# Designing a minibinder for a cyanobacterial acyl-CoA thioester hydrolase

An exposed β-strand poses a double chemical problem. Its backbone amides and carbonyls offer hydrogen bonds only to a well-aligned partner, and that partner must also accommodate the neighboring side chains. At this site on an acyl-CoA thioester hydrolase from Cyanophyceae, those side chains range from oily valines to charged glutamate and arginines.

All structures and outcomes here come from computational prediction rather than measurement, so real binding may differ.

Target sequence: MRLEPDTLSEPLIWFEYPIRVQPHHTDYGGVVWHGTYITWMESARVESLIAADTSLNRLVELGYDLPVVALEIRYRQPLRLGMQATVKTRLEPLNGIRLNWLYEIASNDPLPQLYLTAKVTLVTVNTAHRQVVRQMPSEVSEIIHQVVRYFNPKVSRISE

Starting binder, 67 residues: SGFVPVPHINSDGEPVLSMFQPALADEQDLRDFLGDMLTPEARAEFVRKLRRVDPEMADLAEEILRE

Predicted complex (target, then binder):
Amino acid sequence: MRLEPDTLSEPLIWFEYPIRVQPHHTDYGGVVWHGTYITWMESARVESLIAADTSLNRLVELGYDLPVVALEIRYRQPLRLGMQATVKTRLEPLNGIRLNWLYEIASNDPLPQLYLTAKVTLVTVNTAHRQVVRQMPSEVSEIIHQVVRYFNPKVSRISE
Amino acid sequence: SGFVPVPHINSDGEPVLSMFQPALADEQDLRDFLGDMLTPEARAEFVRKLRRVDPEMADLAEEILRE
Repeated sequence: MRLEPDTLSEPLIWFEYPIRVQPHHTDYGGVVWHGTYITWMESARVESLIAADTSLNRLVELGYDLPVVALEIRYRQPLRLGMQATVKTRLEPLNGIRLNWLYEIASNDPLPQLYLTAKVTLVTVNTAHRQVVRQMPSEVSEIIHQVVRYFNPKVSRISE
Repeated sequence: SGFVPVPHINSDGEPVLSMFQPALADEQDLRDFLGDMLTPEARAEFVRKLRRVDPEMADLAEEILRE
């Protein structure tokens, strides 16, 4: 007998990226400006590929890039100079050629407060032709699916 | 850059800021982006901004909104 633990009762896998607000992250009055959040989210995403046993460098060496085509940001509370927080990110199961990354930025407390939530949609681009890739080469597809599997594992249990 | 920003109310009823890159988007991306905007006011503002950078995609957005 097999059990498929990919039900909604399983905890979602998130990659965590710690941050500390430095002076260069802020504008007037020590408040983090919106471009800093974009950079932190990108850093978390790139580091998560390493956690998934691959890297952005692998794609770049093959001649591909993952630019943002759309993003949606909900700002909940501002971050300020000297604060520490955690960026959480995960890749959803594939939706065609689109890579939908989810983000939360939250305090490090046991009952965390949200600073930001976001959804960032990426596409794969061939840098030589600067074209969106509609049919992925196998080597690119393998890297992307490796990351998808890292965040969306399936566990099969075989009864003996 | 080329991003088209739009503050709006998303499909979950939350106030958000969204940004769209027409240079990389196809019709399905545009449909998904429009579909998350609940109010006609946000949709009109988005089309107005989109027209400044990509008039053909703005025409397509208007066609989609008439469906």

The binder's second strand runs along target residues Val69 to Arg74, followed by a loop and the binder's first helix. Each variant is compared with the parent sequence, meaning the best design so far. Target residues are labelled as such, and all others belong to the binder.

## 1. Leu17Asp and Phe20Tyr

Q: In the second strand, Leu17 makes a backbone hydrogen bond with target Ile73, while Phe20 grazes target Val69 and Ala70. What do Leu17Asp and Phe20Tyr do together?

A: The variant is a far poorer predicted binder, with no reliable placement on the target. Aspartate is charged and forms strands poorly, so it may disturb the pairing, but the two mutations are not separated here.

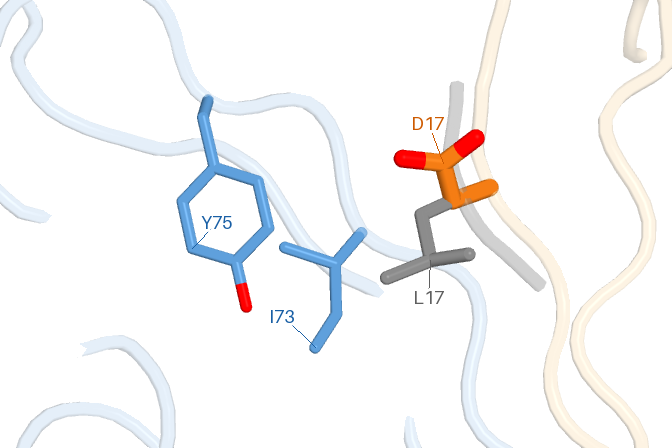
Leu17Asp near target Ile73 and Tyr75, with the old side chain gray, the new one orange and target residues blue. The close-ups each come from a single predicted structure, whose polar contacts are dashed; only those that persist from model to model count as bonds in the text.

## 2. Leu17Gln

Q: Leu17Gln puts a neutral, polar side chain on the strand residue paired with target Ile73. How does it fare?

A: This single mutation gives a much poorer predicted binder. No convincing complex forms in the model. Glutamine has the same backbone groups as leucine, which suggests that the hydrophobic side chain helps hold the strand in place.

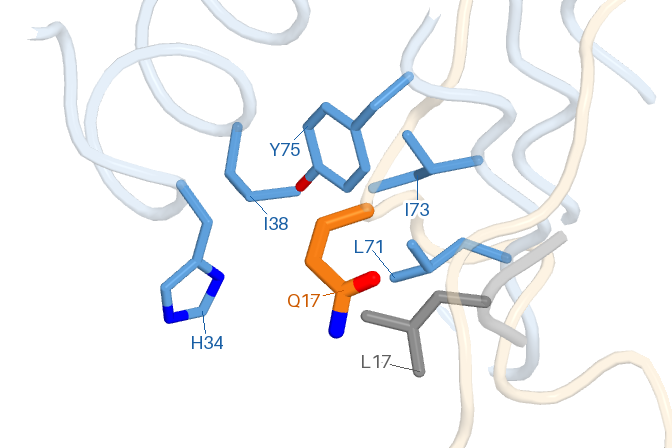
Leu17Gln overlaid on the parent pose, near target His34, Ile38, Leu71, Ile73 and Tyr75.

## 3. Asp29Glu

Q: Asp29, in the first helix, rests against target Arg98 and forms a salt bridge with it. What follows when Asp29Glu lengthens the acid by one carbon?

A: The result is a poorer predicted binder. Glu29 lies against target Val69 and bridges to target Arg134 instead, while target Arg98 gains a salt bridge with Asp32 and loses one with Asp26. The extra reach appears to rearrange the charge network unfavorably.

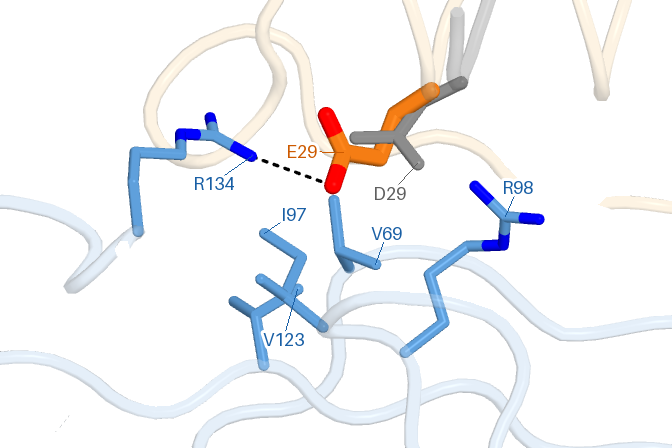
Asp29Glu among target Val69, Ile97, Arg98, Val123 and Arg134.

## 4. Glu14Asp

Q: Glu14, early in the second strand, leans on target Arg74. What is the effect of shortening it with Glu14Asp?

A: The variant is neither a better nor a poorer predicted binder, and it is not kept. Asp14 retains the contact and adds a salt bridge to target Arg74. The cost of stripping water from the charges may offset their attraction.

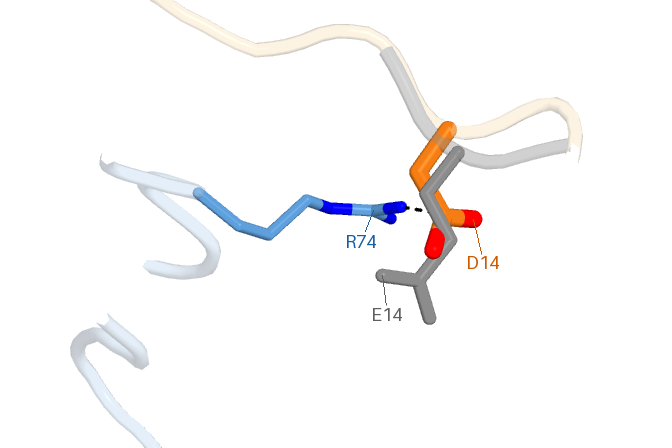
Glu14Asp beside target Arg74.

## 5. Pro15Glu and Met19Ile

Q: On the same strand, Pro15 brushes target Arg74, and Met19 meets target Leu71 through both packing and a backbone hydrogen bond. What comes of Pro15Glu with Met19Ile?

A: Together they make a far poorer predicted binder. Both new residues keep the old contacts, although Phe3 no longer sits against target Val68. These contacts do not readily explain so large a drop, and either mutation could be responsible.

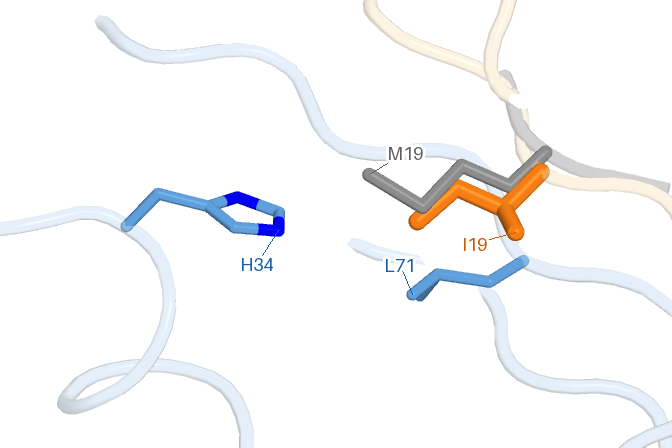
Met19Ile near target His34 and Leu71.

## 6. Val16Asp and Asp29Tyr

Q: Strand residue Val16 lies against target Glu72, Ile73 and Arg74, and Asp29 pairs with target Arg98. How do Val16Asp and Asp29Tyr change the prediction?

A: This is a much poorer predicted binder, lacking a dependable docked position. Asp16 may be repelled by target Glu72, or the tyrosine ring may be too bulky for its place.

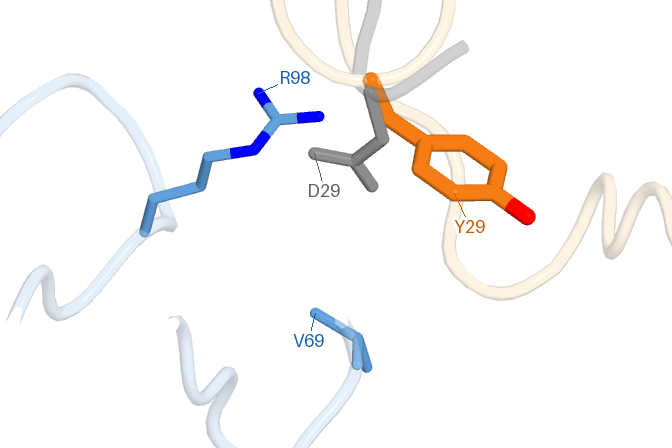
Asp29Tyr near target Val69 and Arg98.

## 7. Asp36Glu

Q: Asp36, in the first helix, sits close to another negative charge, target Glu72. What does Asp36Glu do?

A: It yields a better predicted binder, which becomes the parent sequence. Glu36 only skims target Glu72 and Lys119. Pro15 gains packing and a backbone hydrogen bond with target Tyr75, and Leu17 settles against target His34. Meanwhile, Asn10 loses its hydrogen bond to target Glu72, and Val16 its packing with target Ile73. The longer side chain plausibly lets the like charges separate and the strand pairing extend.

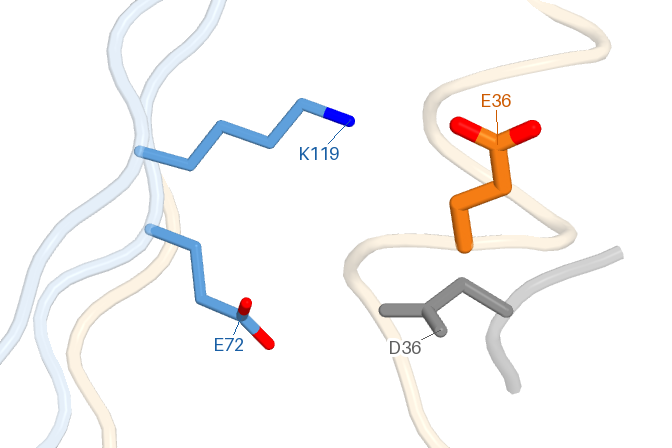
Asp36Glu beside target Glu72 and Lys119.

## 8. Pro5Ala and Asp32Asn

Q: Neither Pro5, in the first strand, nor Asp32, in the first helix, touches the target consistently. What happens with Pro5Ala and Asp32Asn?

A: The variant is a better predicted binder, so both mutations join Asp36Glu in the parent sequence. Ala5 still has no regular contact, and Asn32 just reaches target Arg98, so the contacts explain little. Alanine restores a backbone NH that might steady the binder's own sheet, but neither mutation can be credited alone.

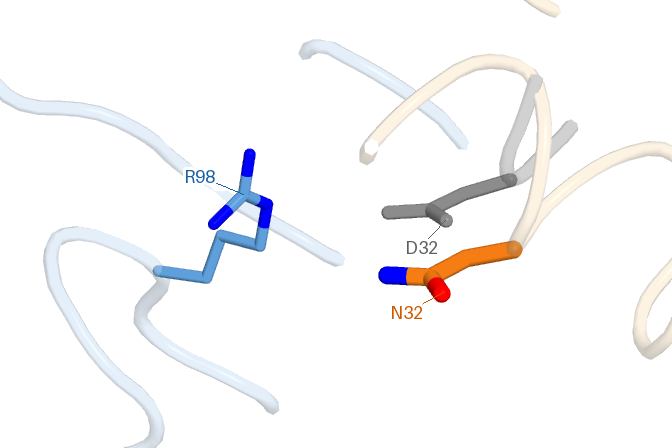
Asp32Asn near target Arg98.

## 9. Ala25Phe

Q: Ala25, in the loop before the first helix, lightly touches target Val69. How does the larger side chain of Ala25Phe fare?

A: A far poorer predicted binder results. Phe25 presses against target Val69 and Ala70, but Leu24 loses its packing with target Val132, and target Arg98 loses both the Asp26 salt bridge and packing from Gln28. The ring seems to make room for itself by displacing its neighbors.

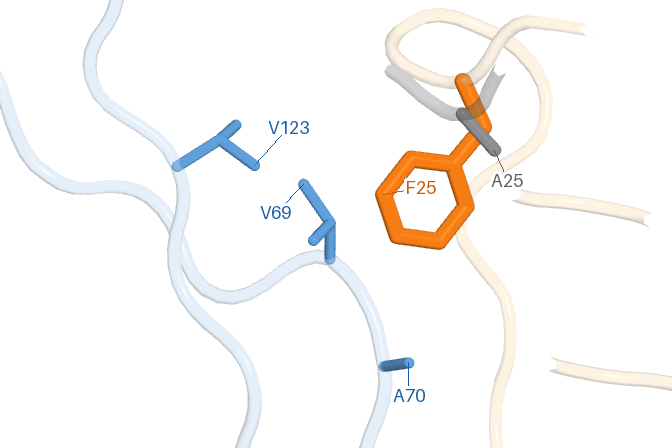
Ala25Phe near target Val69, Ala70 and Val123.

## 10. Phe20Ser

Q: Phe20, in the second strand, has only glancing contact with target Val69 and Ala70. What does Phe20Ser do?

A: It leaves a much poorer predicted binder, which the model cannot place with confidence. The ring may support the binder's own fold or brace the pairing strand, roles that a small polar serine would fill badly.

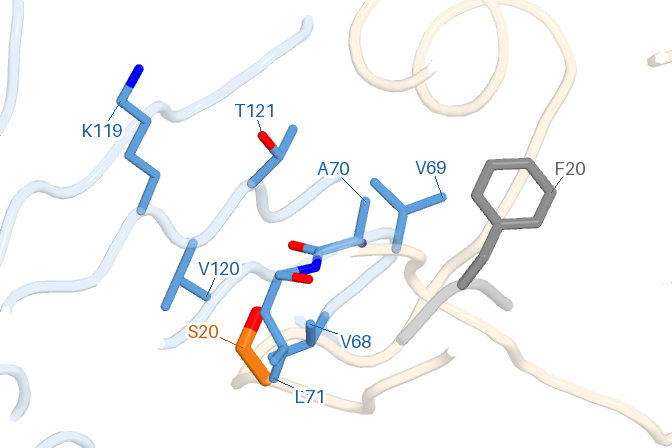
Phe20Ser overlaid on the parent pose, near target Val68 to Leu71 and Lys119 to Thr121.

## 11. Phe3His and Asp29His

Q: Loop residue Phe3 rests on target Val68, while Asp29 now contacts target Val69 as well as bridging to target Arg98. What is the effect of Phe3His with Asp29His?

A: The pair produces a far poorer predicted binder with no trustworthy pose. Histidine is more polar than phenylalanine and bulkier than aspartate, and either difference could matter.

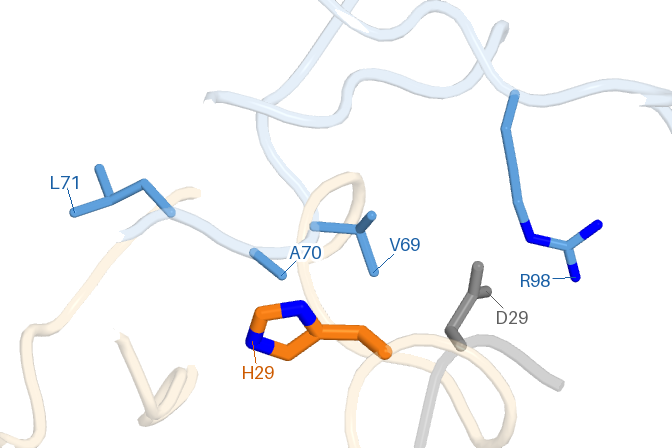
Asp29His overlaid on the parent pose, near target Val69, Ala70, Leu71 and Arg98.

## 12. Leu17Ser

Q: Leu17 still shares a backbone hydrogen bond with target Ile73. How does the smaller side chain of Leu17Ser compare?

A: The variant is a much poorer predicted binder, and its position on the target is uncertain. Aspartate, glutamine and serine differ in size and charge but are all polar, so the likeliest common cause is the loss of leucine's nonpolar bulk.

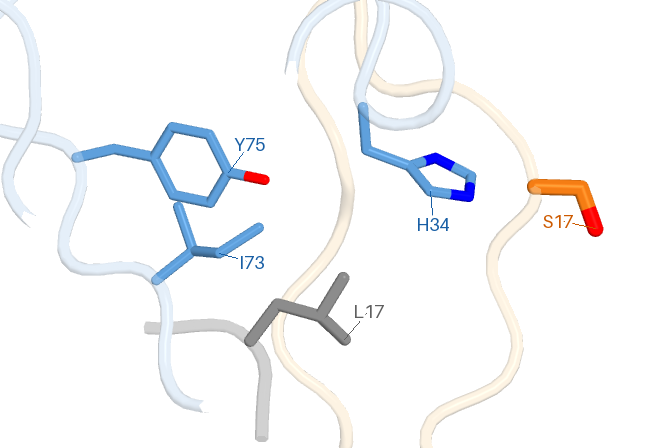
Leu17Ser overlaid on the parent pose, near target His34, Ile73 and Tyr75.

## 13. Leu24Val and Phe33Gln

Q: Loop residue Leu24 nestles among target Pro67, Val69 and Val132, and helix residue Phe33 grazes target Ala70 and Leu71. What follows from Leu24Val and Phe33Gln?

A: They give a far poorer predicted binder, without a well-defined complex. Valine may fall short of the hydrophobic patch, or glutamine may loosen the packing of the helix. This variant cannot distinguish the two.

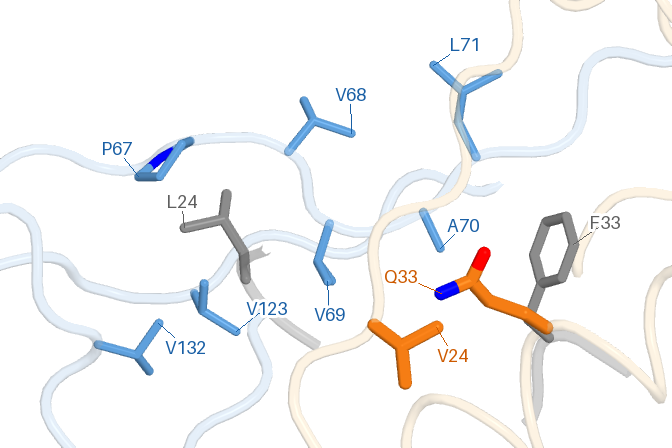
Leu24Val and Phe33Gln overlaid on the parent pose, near target Pro67 to Leu71, Val123 and Val132.

## 14. Ser11Pro and Asp29Thr

Q: Ser11 occupies a loop with no lasting target contact, whereas Asp29 touches target Val69 and forms a salt bridge with target Arg98. What do Ser11Pro and Asp29Thr do?

A: Predicted binding is about the same, and the parent sequence stays. Pro11 makes no steady contact, and Thr29 keeps only the packing with target Val69. Unless proline compensates, the salt bridge at position 29 appears dispensable, and compact size may count for more than charge.

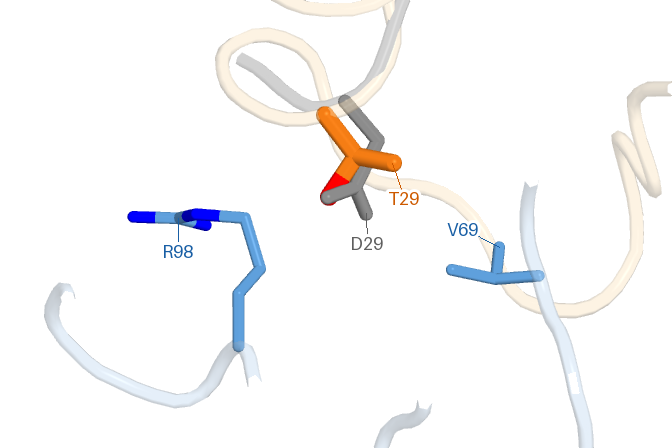
Asp29Thr beside target Val69 and Arg98.

## 15. Phe3Met and Gln21His

Q: Phe3 lies on target Val68, and strand residue Gln21 both packs and pairs backbones with target Val69. How does Phe3Met with Gln21His fare?

A: This is a comparable predicted binder, and neither mutation is carried forward. Met3 only brushes target Val68, while His21 preserves both interactions with target Val69. Close aromatic packing at position 3 therefore seems optional, at least in this combination.

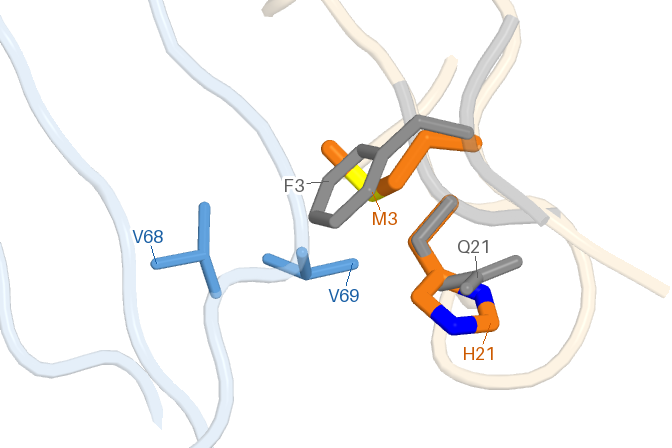
Gln21His and Phe3Met near target Val68 and Val69.

## 16. Gln21Arg

Q: Gln21Arg places a positive charge on the strand residue paired with target Val69. What is the result?

A: Predicted binding hardly changes, so Gln21 remains. Arg21 keeps the existing contacts and adds a hydrogen bond to the backbone of target Val68. This position probably contributes mainly through its own backbone, which glutamine, histidine and arginine all supply.

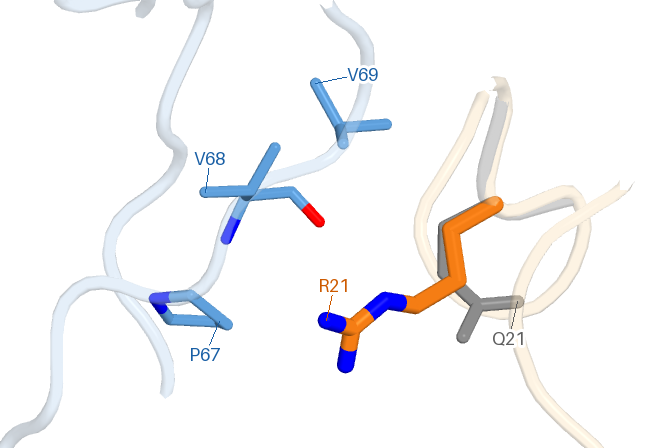
Gln21Arg near target Pro67, Val68 and Val69.

## 17. Ala25Met and Asp26Thr

Q: In the loop, Ala25 skims target Val69, and Asp26 forms salt bridges with target Arg98 and Arg134. What happens with Ala25Met and Asp26Thr?

A: The outcome is a much poorer predicted binder. Met25 still only skims target Val69, and Thr26 scarcely reaches either arginine. Phe33 gains packing with target Ala70, but Glu14, Gln28 and Asp29 lose theirs with target Arg76, Arg98 and Val69, respectively. Removing the acid is a plausible cause, though added bulk at position 25 could also be responsible.

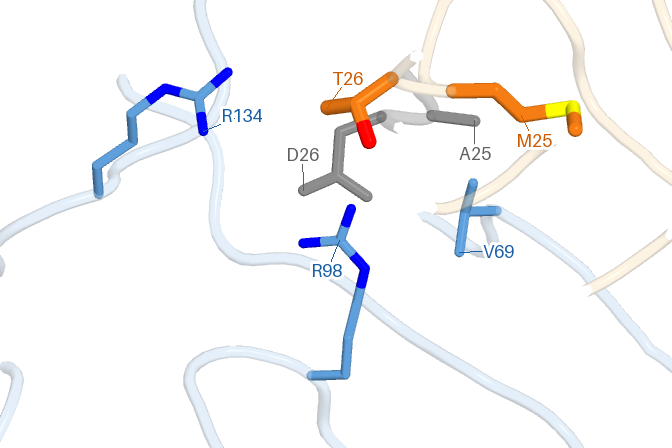
Asp26Thr and Ala25Met near target Val69, Arg98 and Arg134.

## 18. Gln28Glu

Q: Gln28, in the first helix, rests against target Arg98. What does the negative charge of Gln28Glu do?

A: The variant is a similar predicted binder and is not adopted. Glu28 keeps the packing and adds a salt bridge to target Arg98. That arginine already pairs with Asp26 and Asp29 in the parent sequence, so another acid may have little to offer.

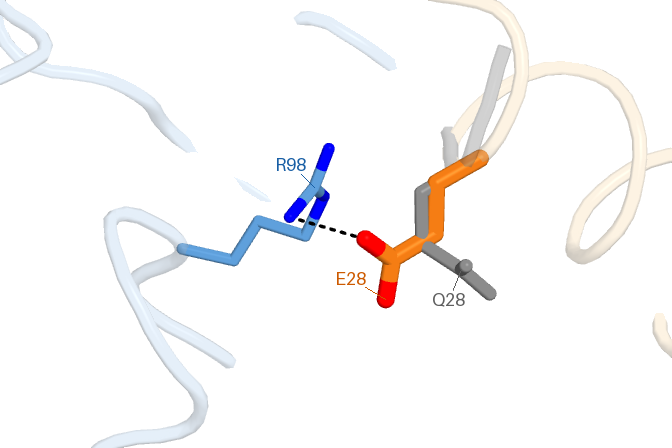
Gln28Glu beside target Arg98.

## What this target wants from a binder

The best design is variant 8, which carries Pro5Ala, Asp32Asn and Asp36Glu. It is a far better predicted binder than the starting design, and its interface is modelled with confidence.

Final sequence: SGFVAVPHINSDGEPVLSMFQPALADEQDLRNFLGEMLTPEARAEFVRKLRRVDPEMADLAEEILRE

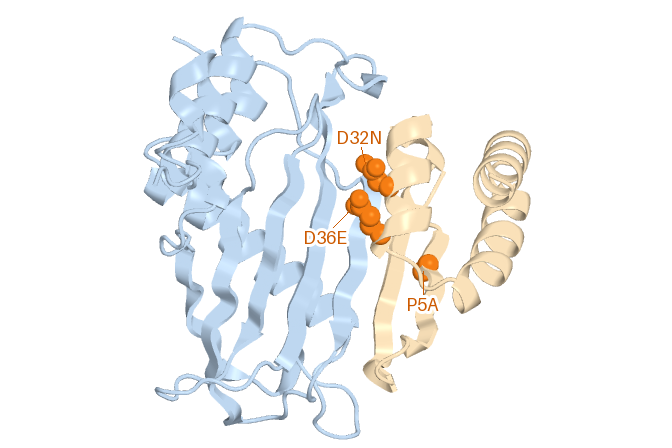
The final complex, with the target pale blue, the binder pale orange, and the Pro5Ala, Asp32Asn and Asp36Glu side chains as orange spheres.

The predictions favor a strand whose residues 15, 17, 19 and 21 pair backbones with target Tyr75, Ile73, Leu71 and Val69, respectively. Hydrophobic side chains appear necessary at Leu17 and Phe20, whereas position 21 accepts several polar ones. Further packing comes from Val16 on target Glu72 and Arg74, Leu24 on target Pro67, Val69 and Val132, and Met37 on target Ala70 to Glu72 and Lys119, although no variant tests these individually.

Beyond the strand, the predictions favor a small residue at 25, a compact one at 29, glutamate over aspartate at 36, and Ala5 together with Asn32. An acid at 26, facing target Arg98 and Arg134, also seems worth keeping, since losing its bridge to target Arg98 repeatedly accompanies poorer predicted binding.

Extra salt bridges or hydrogen bonds at positions 14, 21 and 28 bring no clear predicted gain. The changes to avoid, on this evidence, are polar replacements for the strand's hydrophobic residues and added bulk where the loop and first helix meet the target.